# Designing a nanobody against a DUF2187 domain-containing protein

Target, a DUF2187 domain-containing protein: MKGWEINYNNNKVTVENRWFGERLYVNGELQDELIGVASRARLWGKLSTGEEIKVTLGGIFKIHCRIFIDQKLVSSD

Starting nanobody, numbered sequentially along the chain: QVQLAETGGGLVQPGGARTLSCAASESISGFRFLGWYRQAPGKPRELVAEIQRSGAKNYGDSLKGRFTISRDNAANTVNLQMNNLAPEDTALYYCNAWGRRGNERLDYWGQGTQVTVSS

Folding the sequences together gives this model.
Amino acid sequence: MKGWEINYNNNKVTVENRWFGERLYVNGELQDELIGVASRARLWGKLSTGEEIKVTLGGIFKIHCRIFIDQKLVSSD
Amino acid sequence: QVQLAETGGGLVQPGGARTLSCAASESISGFRFLGWYRQAPGKPRELVAEIQRSGAKNYGDSLKGRFTISRDNAANTVNLQMNNLAPEDTALYYCNAWGRRGNERLDYWGQGTQVTVSS
Repeated sequence: MKGWEINYNNNKVTVENRWFGERLYVNGELQDELIGVASRARLWGKLSTGEEIKVTLGGIFKIHCRIFIDQKLVSSD
Repeated sequence: QVQLAETGGGLVQPGGARTLSCAASESISGFRFLGWYRQAPGKPRELVAEIQRSGAKNYGDSLKGRFTISRDNAANTVNLQMNNLAPEDTALYYCNAWGRRGNERLDYWGQGTQVTVSS
């Protein structure tokens, strides 16, 4: 299991890449989940103030996580 | 395609109350977020209230205590109770249903209902 976490505008945004799926949390509340094995995933959620979160997970050699808030990249691993 | 229709807007006196209702053309039980947004002239659209599938509710920062969101899955509606209205609440109020189907994000909006609080 691999995880990423950021704080943005007093929101805790957490992304999990599990063996059997991917999850996006905001302030501990599950926002989106994909079940199964995939080489690429997109997850969507919202901040407590209503801004849209998009997360992309993927990569050739290791899983990279990009987090976009209102279409602006705010975190890249 | 899901269609959302807002009703309940109109002219309201300061300090007054109003309930907005959003009727959906399909079941709302499957959406991850159902909510209300508003937009006043010359301002960006902002979150008023949302309710998640879990029942968790979230409100815009300046709206706590005055506004209450609820859903009625049997009636297929999302409602916004607004109390103690002030002129700054004057805006076009939009219903929103947001979710996922497979690998597709679903994001549906109504056409809006105008709420005008007279001075």

Every structure and binding outcome here was predicted, and nothing was measured.

## Mutant 1

The replacements in the binder were glutamine 52 to threonine, arginine 100 to lysine and arginine 105 to lysine. In CDR2, Gln52 grazed target residues 29–31. In CDR3, Arg100 lay against the target's Leu34 and Trp44, salt-bridged its Asp32 and hydrogen-bonded its Arg42 backbone, while Arg105 met the target's Trp44 and salt-bridged its Glu52.

With these applied, binding was presumably reduced, and the starting design remained the template. No reliable pose emerged. Lysine keeps the charge but lacks arginine's flat, multiply hydrogen-bonding tip, which may have mattered at either site.

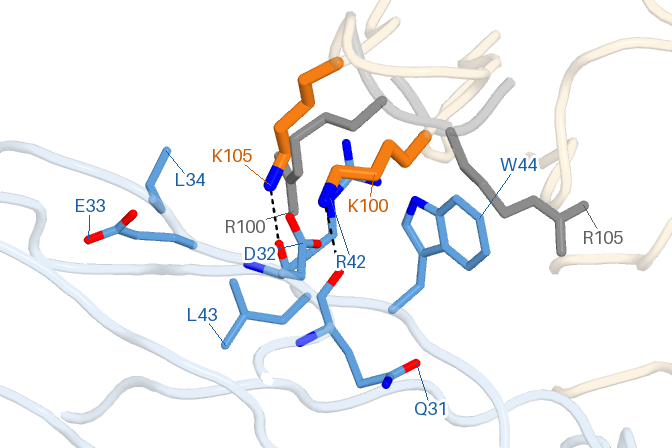
Arginines 100 and 105 to lysine near target Asp32, Leu34 and Trp44, with old side chains gray, new ones orange and target residues blue. These views use one predicted model apiece and draw its polar contacts as dashes; only those that persist from model to model count as bonds in the text.

## Mutant 2

This mutant changed arginine 32 to aspartate, asparagine 58 to threonine and asparagine 103 to methionine. Arg32, in CDR1, salt-bridged target Asp32 and hydrogen-bonded the target's Gln31 backbone. Asn58, in CDR2, bonded to the target's Ser48 backbone, and Asn103, in CDR3, brushed target Arg42 and Trp44.

Relative to the template, this was predicted to be a poorer binder. Its placement was uncertain, but an aspartate facing target Asp32 would plausibly turn attraction into repulsion.

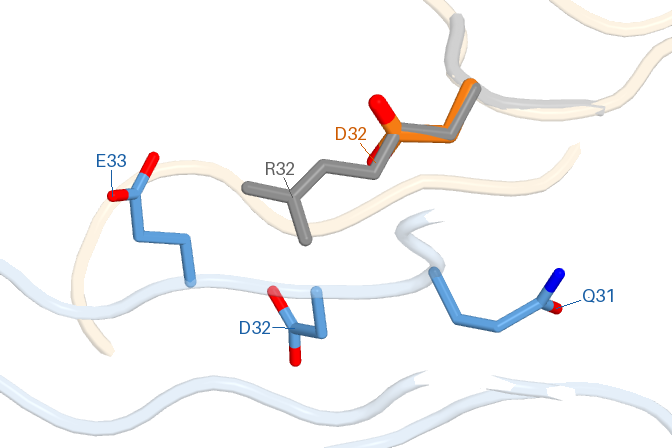
Arginine 32 to aspartate, overlaid on the template's pose, near target Gln31, Asp32 and Glu33.

## Mutant 3

Two CDR3 replacements came together: tryptophan 98 to histidine and arginine 100 to isoleucine. Trp98 rested on the target's Trp44, Gly45 and Lys46, and Arg100 paired with its Asp32.

Our calculations indicated that the pair disfavored complex formation, and gave no dependable pose. Isoleucine cannot form a salt bridge, and histidine offers less nonpolar surface, so either could have contributed.

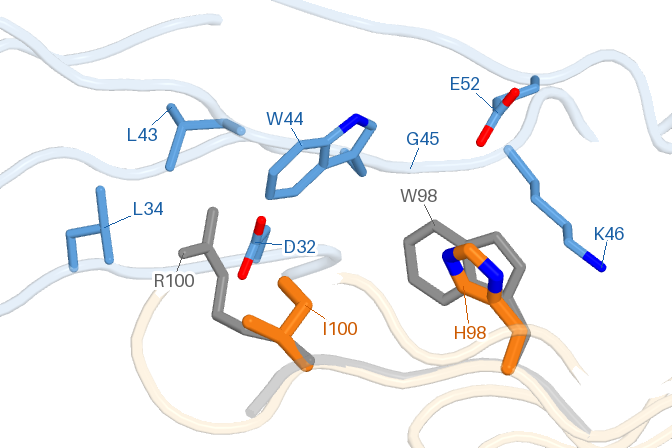
Arginine 100 to isoleucine and tryptophan 98 to histidine, overlaid on the template's pose, near target Asp32, Trp44 and Lys46.

## Mutant 4

Next came phenylalanine 33 to leucine, glycine 102 to lysine and asparagine 103 to isoleucine. Phe33, in CDR1, leaned on target Gln31 and Lys46. Gly102 had no lasting contact, and Asn103 only skimmed the target.

The predicted outcome for target engagement was a loss, with no trustworthy pose to explain it. Glycine and asparagine both suit tight turns, so replacing them may have strained CDR3.

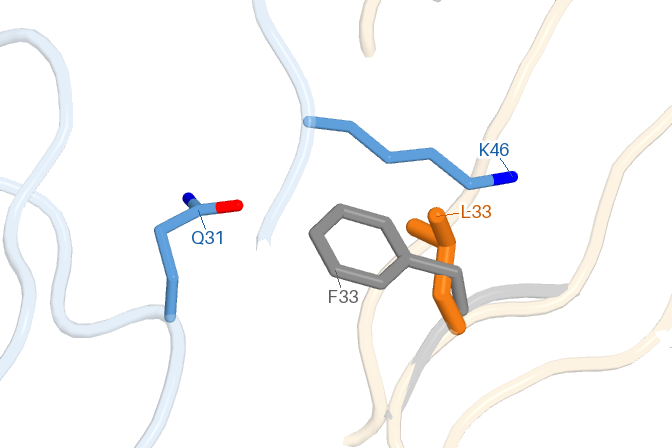
Phenylalanine 33 to leucine, overlaid on the template's pose, near target Gln31 and Lys46.

## Mutant 5

Both replacements lay in CDR2: alanine 56 to tyrosine and asparagine 58 to tyrosine. Ala56 just reached target Glu29, while Asn58 sat against target Ser48.

With both tyrosines in place, binding was presumably reduced. The complex could not be modelled confidently, though two large rings may have crowded this edge of the interface.

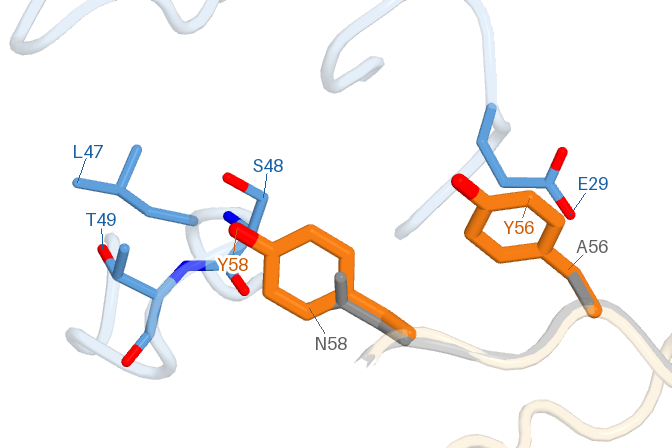
Alanine 56 and asparagine 58 to tyrosine, overlaid on the template's pose, near target Glu29, Ser48 and Thr49.

## Mutant 6

This mutant combined arginine 32 to histidine, glutamine 52 to histidine and arginine 105 to isoleucine. The arginines paired with target Asp32 and Glu52, respectively, and the glutamine made only glancing contact.

It was computed to bind more poorly than the template and had no settled pose. Histidine is mostly neutral and isoleucine is nonpolar, so two acidic target residues probably lost their partners at once.

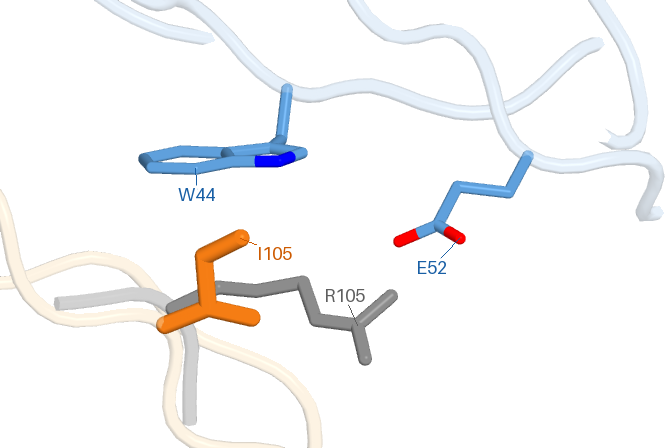
Arginine 105 to isoleucine, overlaid on the template's pose, near target Trp44 and Glu52.

## Mutant 7

In CDR3, the replacements were tryptophan 98 to phenylalanine and arginine 101 to glycine. Trp98 covered target residues 44–46, whereas Arg101 had no persistent contact.

The calculations indicated that these disfavored complex formation, and left the pose unresolved. Glycine may have loosened the loop, but its effect could not be separated from that of the smaller ring.

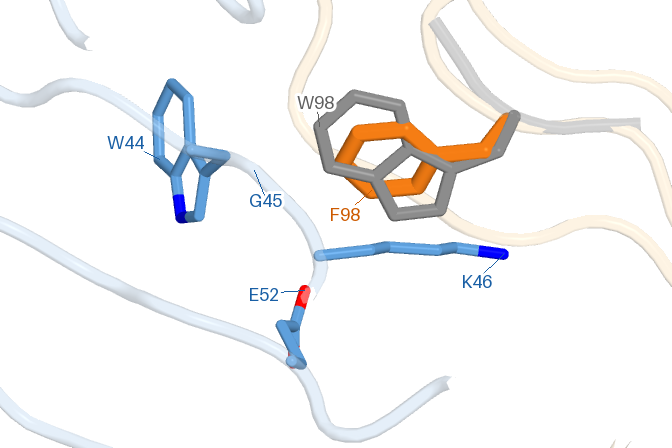
Tryptophan 98 to phenylalanine, overlaid on the template's pose, near target Trp44, Gly45, Lys46 and Glu52.

## Mutant 8

The replacements were phenylalanine 33 to asparagine, asparagine 58 to serine and arginine 105 to lysine. The old residues touched target Gln31 and Lys46, Ser48, and Trp44 and Glu52, respectively.

The predicted outcome was an improvement, and this mutant became the template. Lys105 kept arginine's contacts, while Asn33 and Ser58 only grazed target Gln31 and Glu29. The pose shifted: binder Leu47 and Gln52 hydrogen-bonded the backbone at target Ser48 and Leu30, and Trp98 reached target Gln31. Binder Arg32 and Tyr37 lost hydrogen bonds, and Leu47 left target Thr49. Smaller side chains may have allowed this reseating.

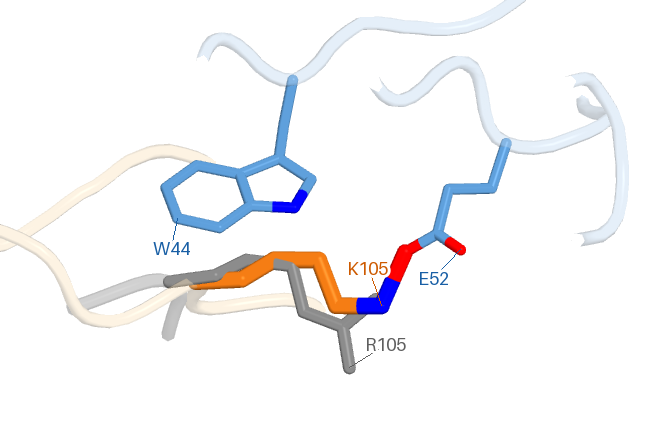
Arginine 105 to lysine beside target Trp44 and Glu52.

## Mutant 9

This mutant changed arginine 32 to asparagine, arginine 53 to lysine and arginine 101 to glutamate. Only Arg32 steadily touched the target, through its salt bridge to Asp32.

With these applied, binding was presumably reduced. Asn32 hydrogen-bonded target Asp32, and the other new residues found no partner. The pose moved, giving binder Glu104 a salt bridge to target Arg42 but breaking the backbone bond between binder Leu47 and target Ser48. Losing positive charge near an acidic stretch of the target may have outweighed the gains.

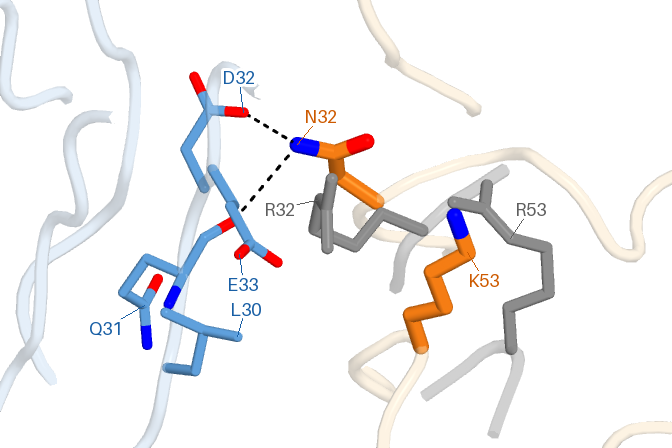
Arginine 32 to asparagine and arginine 53 to lysine near target Leu30, Gln31 and Asp32.

## Mutant 10

Here the replacements were serine 58 to threonine, asparagine 96 to serine and glycine 102 to serine. Ser58 brushed target Glu29, Asn96 in CDR3 brushed target Lys46, and Gly102 had no steady partner.

Relative to the template, this was predicted to be a far poorer binder, with no credible pose. Such light contacts did not explain so large a drop, although altered loop shapes might.

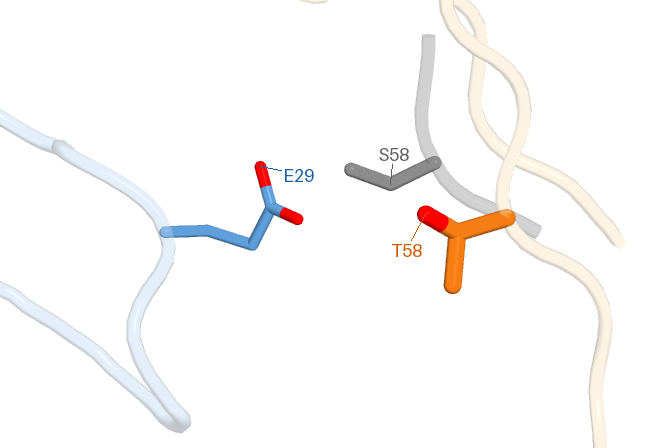
Serine 58 to threonine near target Glu29.

## Mutant 11

This mutant carried asparagine 33 to phenylalanine, lysine 57 to isoleucine and aspartate 107 to asparagine. Asn33 skimmed target Gln31, Lys57 had no stable contact, and Asp107, in CDR3, salt-bridged target Lys46.

Our calculations indicated that these disfavored complex formation. Phe33 again packed on target Gln31 and Lys46, Ile57 stayed clear, and Asn107 merely grazed target Glu52. Binder Glu50 took over the salt bridge to Lys46, but the contacts gained in mutant 8 disappeared. The restored ring may have pushed the binder back toward its earlier seating.

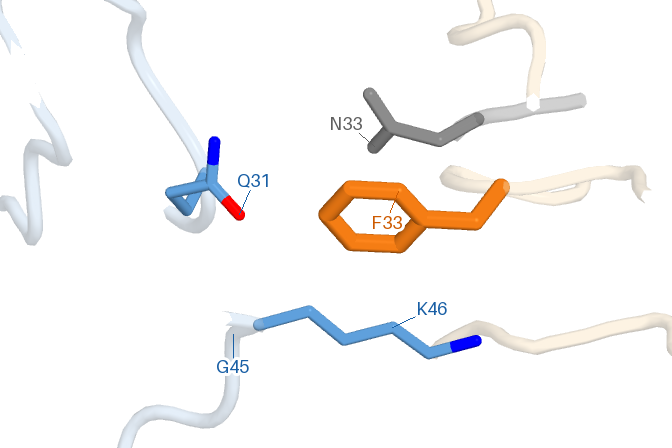
Asparagine 33 to phenylalanine near target Gln31, Gly45 and Lys46.

## Mutant 12

The replacements were arginine 32 to tyrosine and asparagine 103 to tryptophan. Arg32 paired with target Asp32, and Asn103 lightly touched target Arg42 and Trp44.

The predicted outcome for engagement was a large loss, with no reliable pose. Tyrosine could not supply the lost charge, and tryptophan may have been too bulky for the loop.

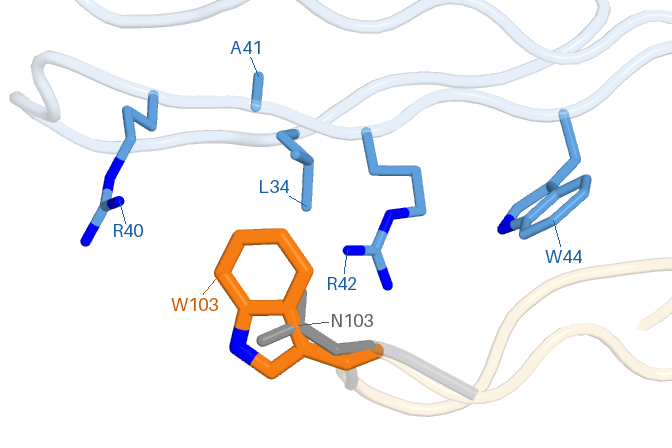
Asparagine 103 to tryptophan near target Leu34, Arg42 and Trp44.

## Mutant 13

This mutant paired arginine 100 to lysine with asparagine 103 to tyrosine. Arg100 engaged the target's Asp32, Leu34, Trp44 and Arg42 backbone, while Asn103 sat loosely nearby.

With this pair applied, binding was presumably much reduced, and the pose was indeterminate. Lysine probably could not reproduce all of arginine's interactions, though the added ring may have shared the blame.

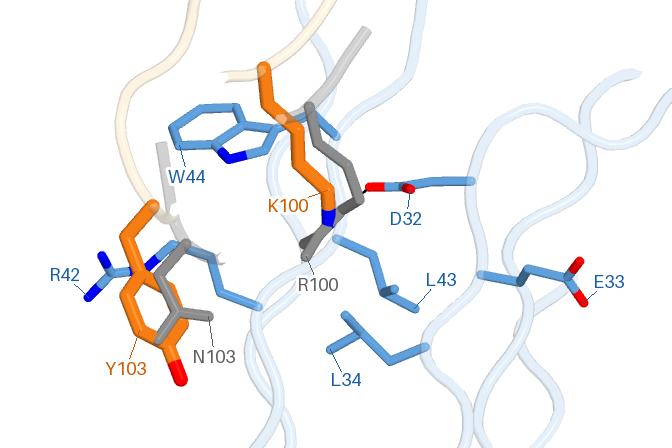
Arginine 100 to lysine and asparagine 103 to tyrosine near target Asp32, Leu34, Arg42 and Trp44.

## Mutant 14

Next were alanine 56 to valine and lysine 105 to asparagine. Ala56 now had no consistent contact, and Lys105 lay on target Trp44 and salt-bridged target Glu52.

This was predicted to be a better binder than the template, which it replaced. Val56 stayed off the target, while Asn105 kept the Trp44 contact and hydrogen-bonded Glu52. Binder Arg32 regained its bond to the target's Gln31 backbone, and the Asn103 backbone bonded to target Arg42. A neutral hydrogen-bond donor apparently sufficed at 105, though neither replacement was tested alone.

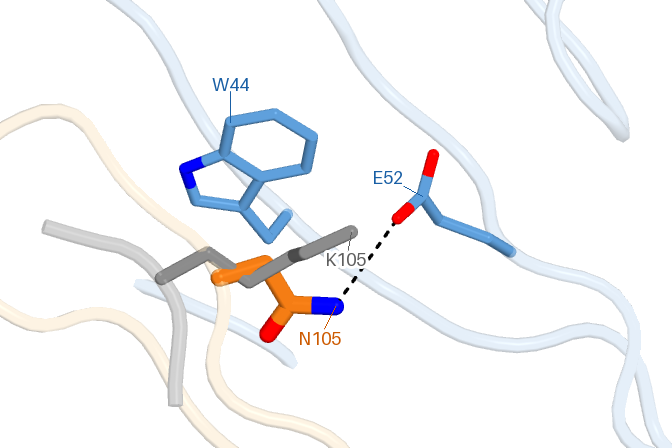
Lysine 105 to asparagine beside target Trp44 and Glu52.

## Mutant 15

The replacements were serine 58 to threonine and glutamate 104 to aspartate. Ser58 by now hydrogen-bonded target Glu29, and Glu104, in CDR3, grazed target Trp44.

The calculations indicated that these strongly disfavored complex formation, yielding no convincing pose. Every mutant with Thr58 had fared worse, hinting that its branched side chain fitted poorly, but it always came with other changes.

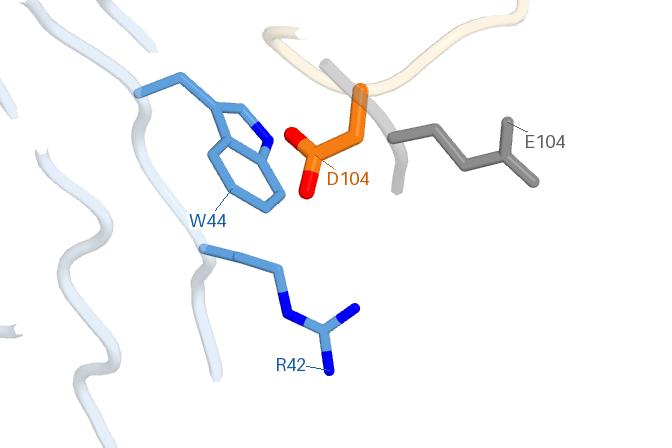
Glutamate 104 to aspartate, overlaid on the template's pose, near target Arg42 and Trp44.

## Mutant 16

This mutant combined glutamate 50 to aspartate, tryptophan 98 to phenylalanine and asparagine 105 to lysine. Glu50, in CDR2, brushed target Gln31. Trp98 packed on target Gln31 and residues 44–46, and Asn105 hydrogen-bonded target Glu52.

The predicted outcome was a large improvement, and all three were kept. Asp50 had no steady contact, Phe98 covered target residues 44–46 and reached Glu52, and Lys105 restored the salt bridge. Binder Asn33 and Tyr37 engaged target Lys46, while several framework contacts with target Ser48 and Thr49 lapsed. Because Phe98 had also appeared in the poorer mutant 7, its value probably depended on its surroundings.

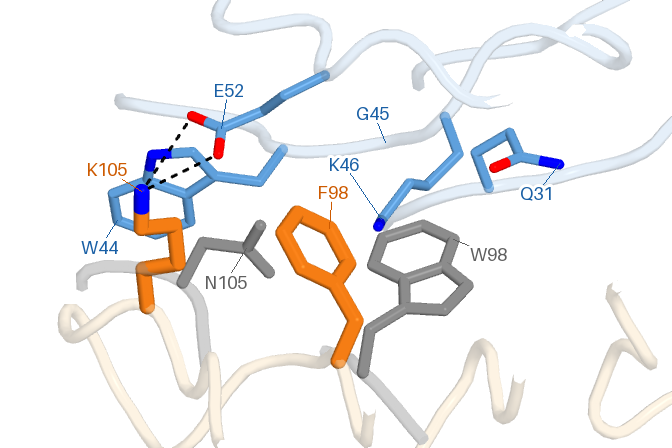
Tryptophan 98 to phenylalanine and asparagine 105 to lysine near target Trp44, Lys46 and Glu52.

## The resulting design

Mutant 16 was the best overall, with a confidently modelled interface and far better predicted binding than the start. It carried Asn33, Asp50, Val56, Ser58, Phe98 and Lys105.

Final sequence: QVQLAETGGGLVQPGGARTLSCAASESISGFRNLGWYRQAPGKPRELVADIQRSGVKSYGDSLKGRFTISRDNAANTVNLQMNNLAPEDTALYYCNAFGRRGNEKLDYWGQGTQVTVSS

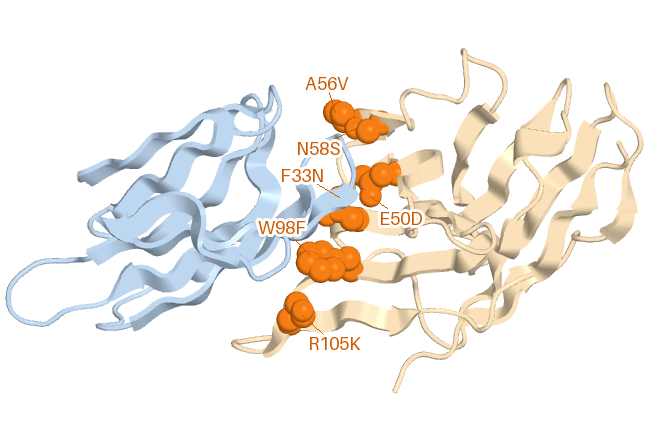
The final complex, with the target pale blue, the binder pale orange and side chains that differ from the start as orange spheres.

## What this target wants

The predictions favored a CDR3 built around target Trp44. This meant Arg100 bridging to target Asp32, an aromatic ring at 98 over target residues 44–46, and a polar partner for target Glu52 at 105, which was lysine in the best design.

Around that core, they favored Arg32 against target Gln31 and Asp32, and neutral polar groups (Asn33, Tyr37 and Asn96) around target Lys46. Binder Gln52 hydrogen-bonded target Gln31, while a small Ser58 and framework Leu47 met the target's loop at residues 48–50.

The predictions argued against replacing Arg32 or Arg100, placing threonine or tyrosine at 58, and putting hydrophobic or aromatic residues at 103. Since replacements always came in groups, these preferences remained inferences.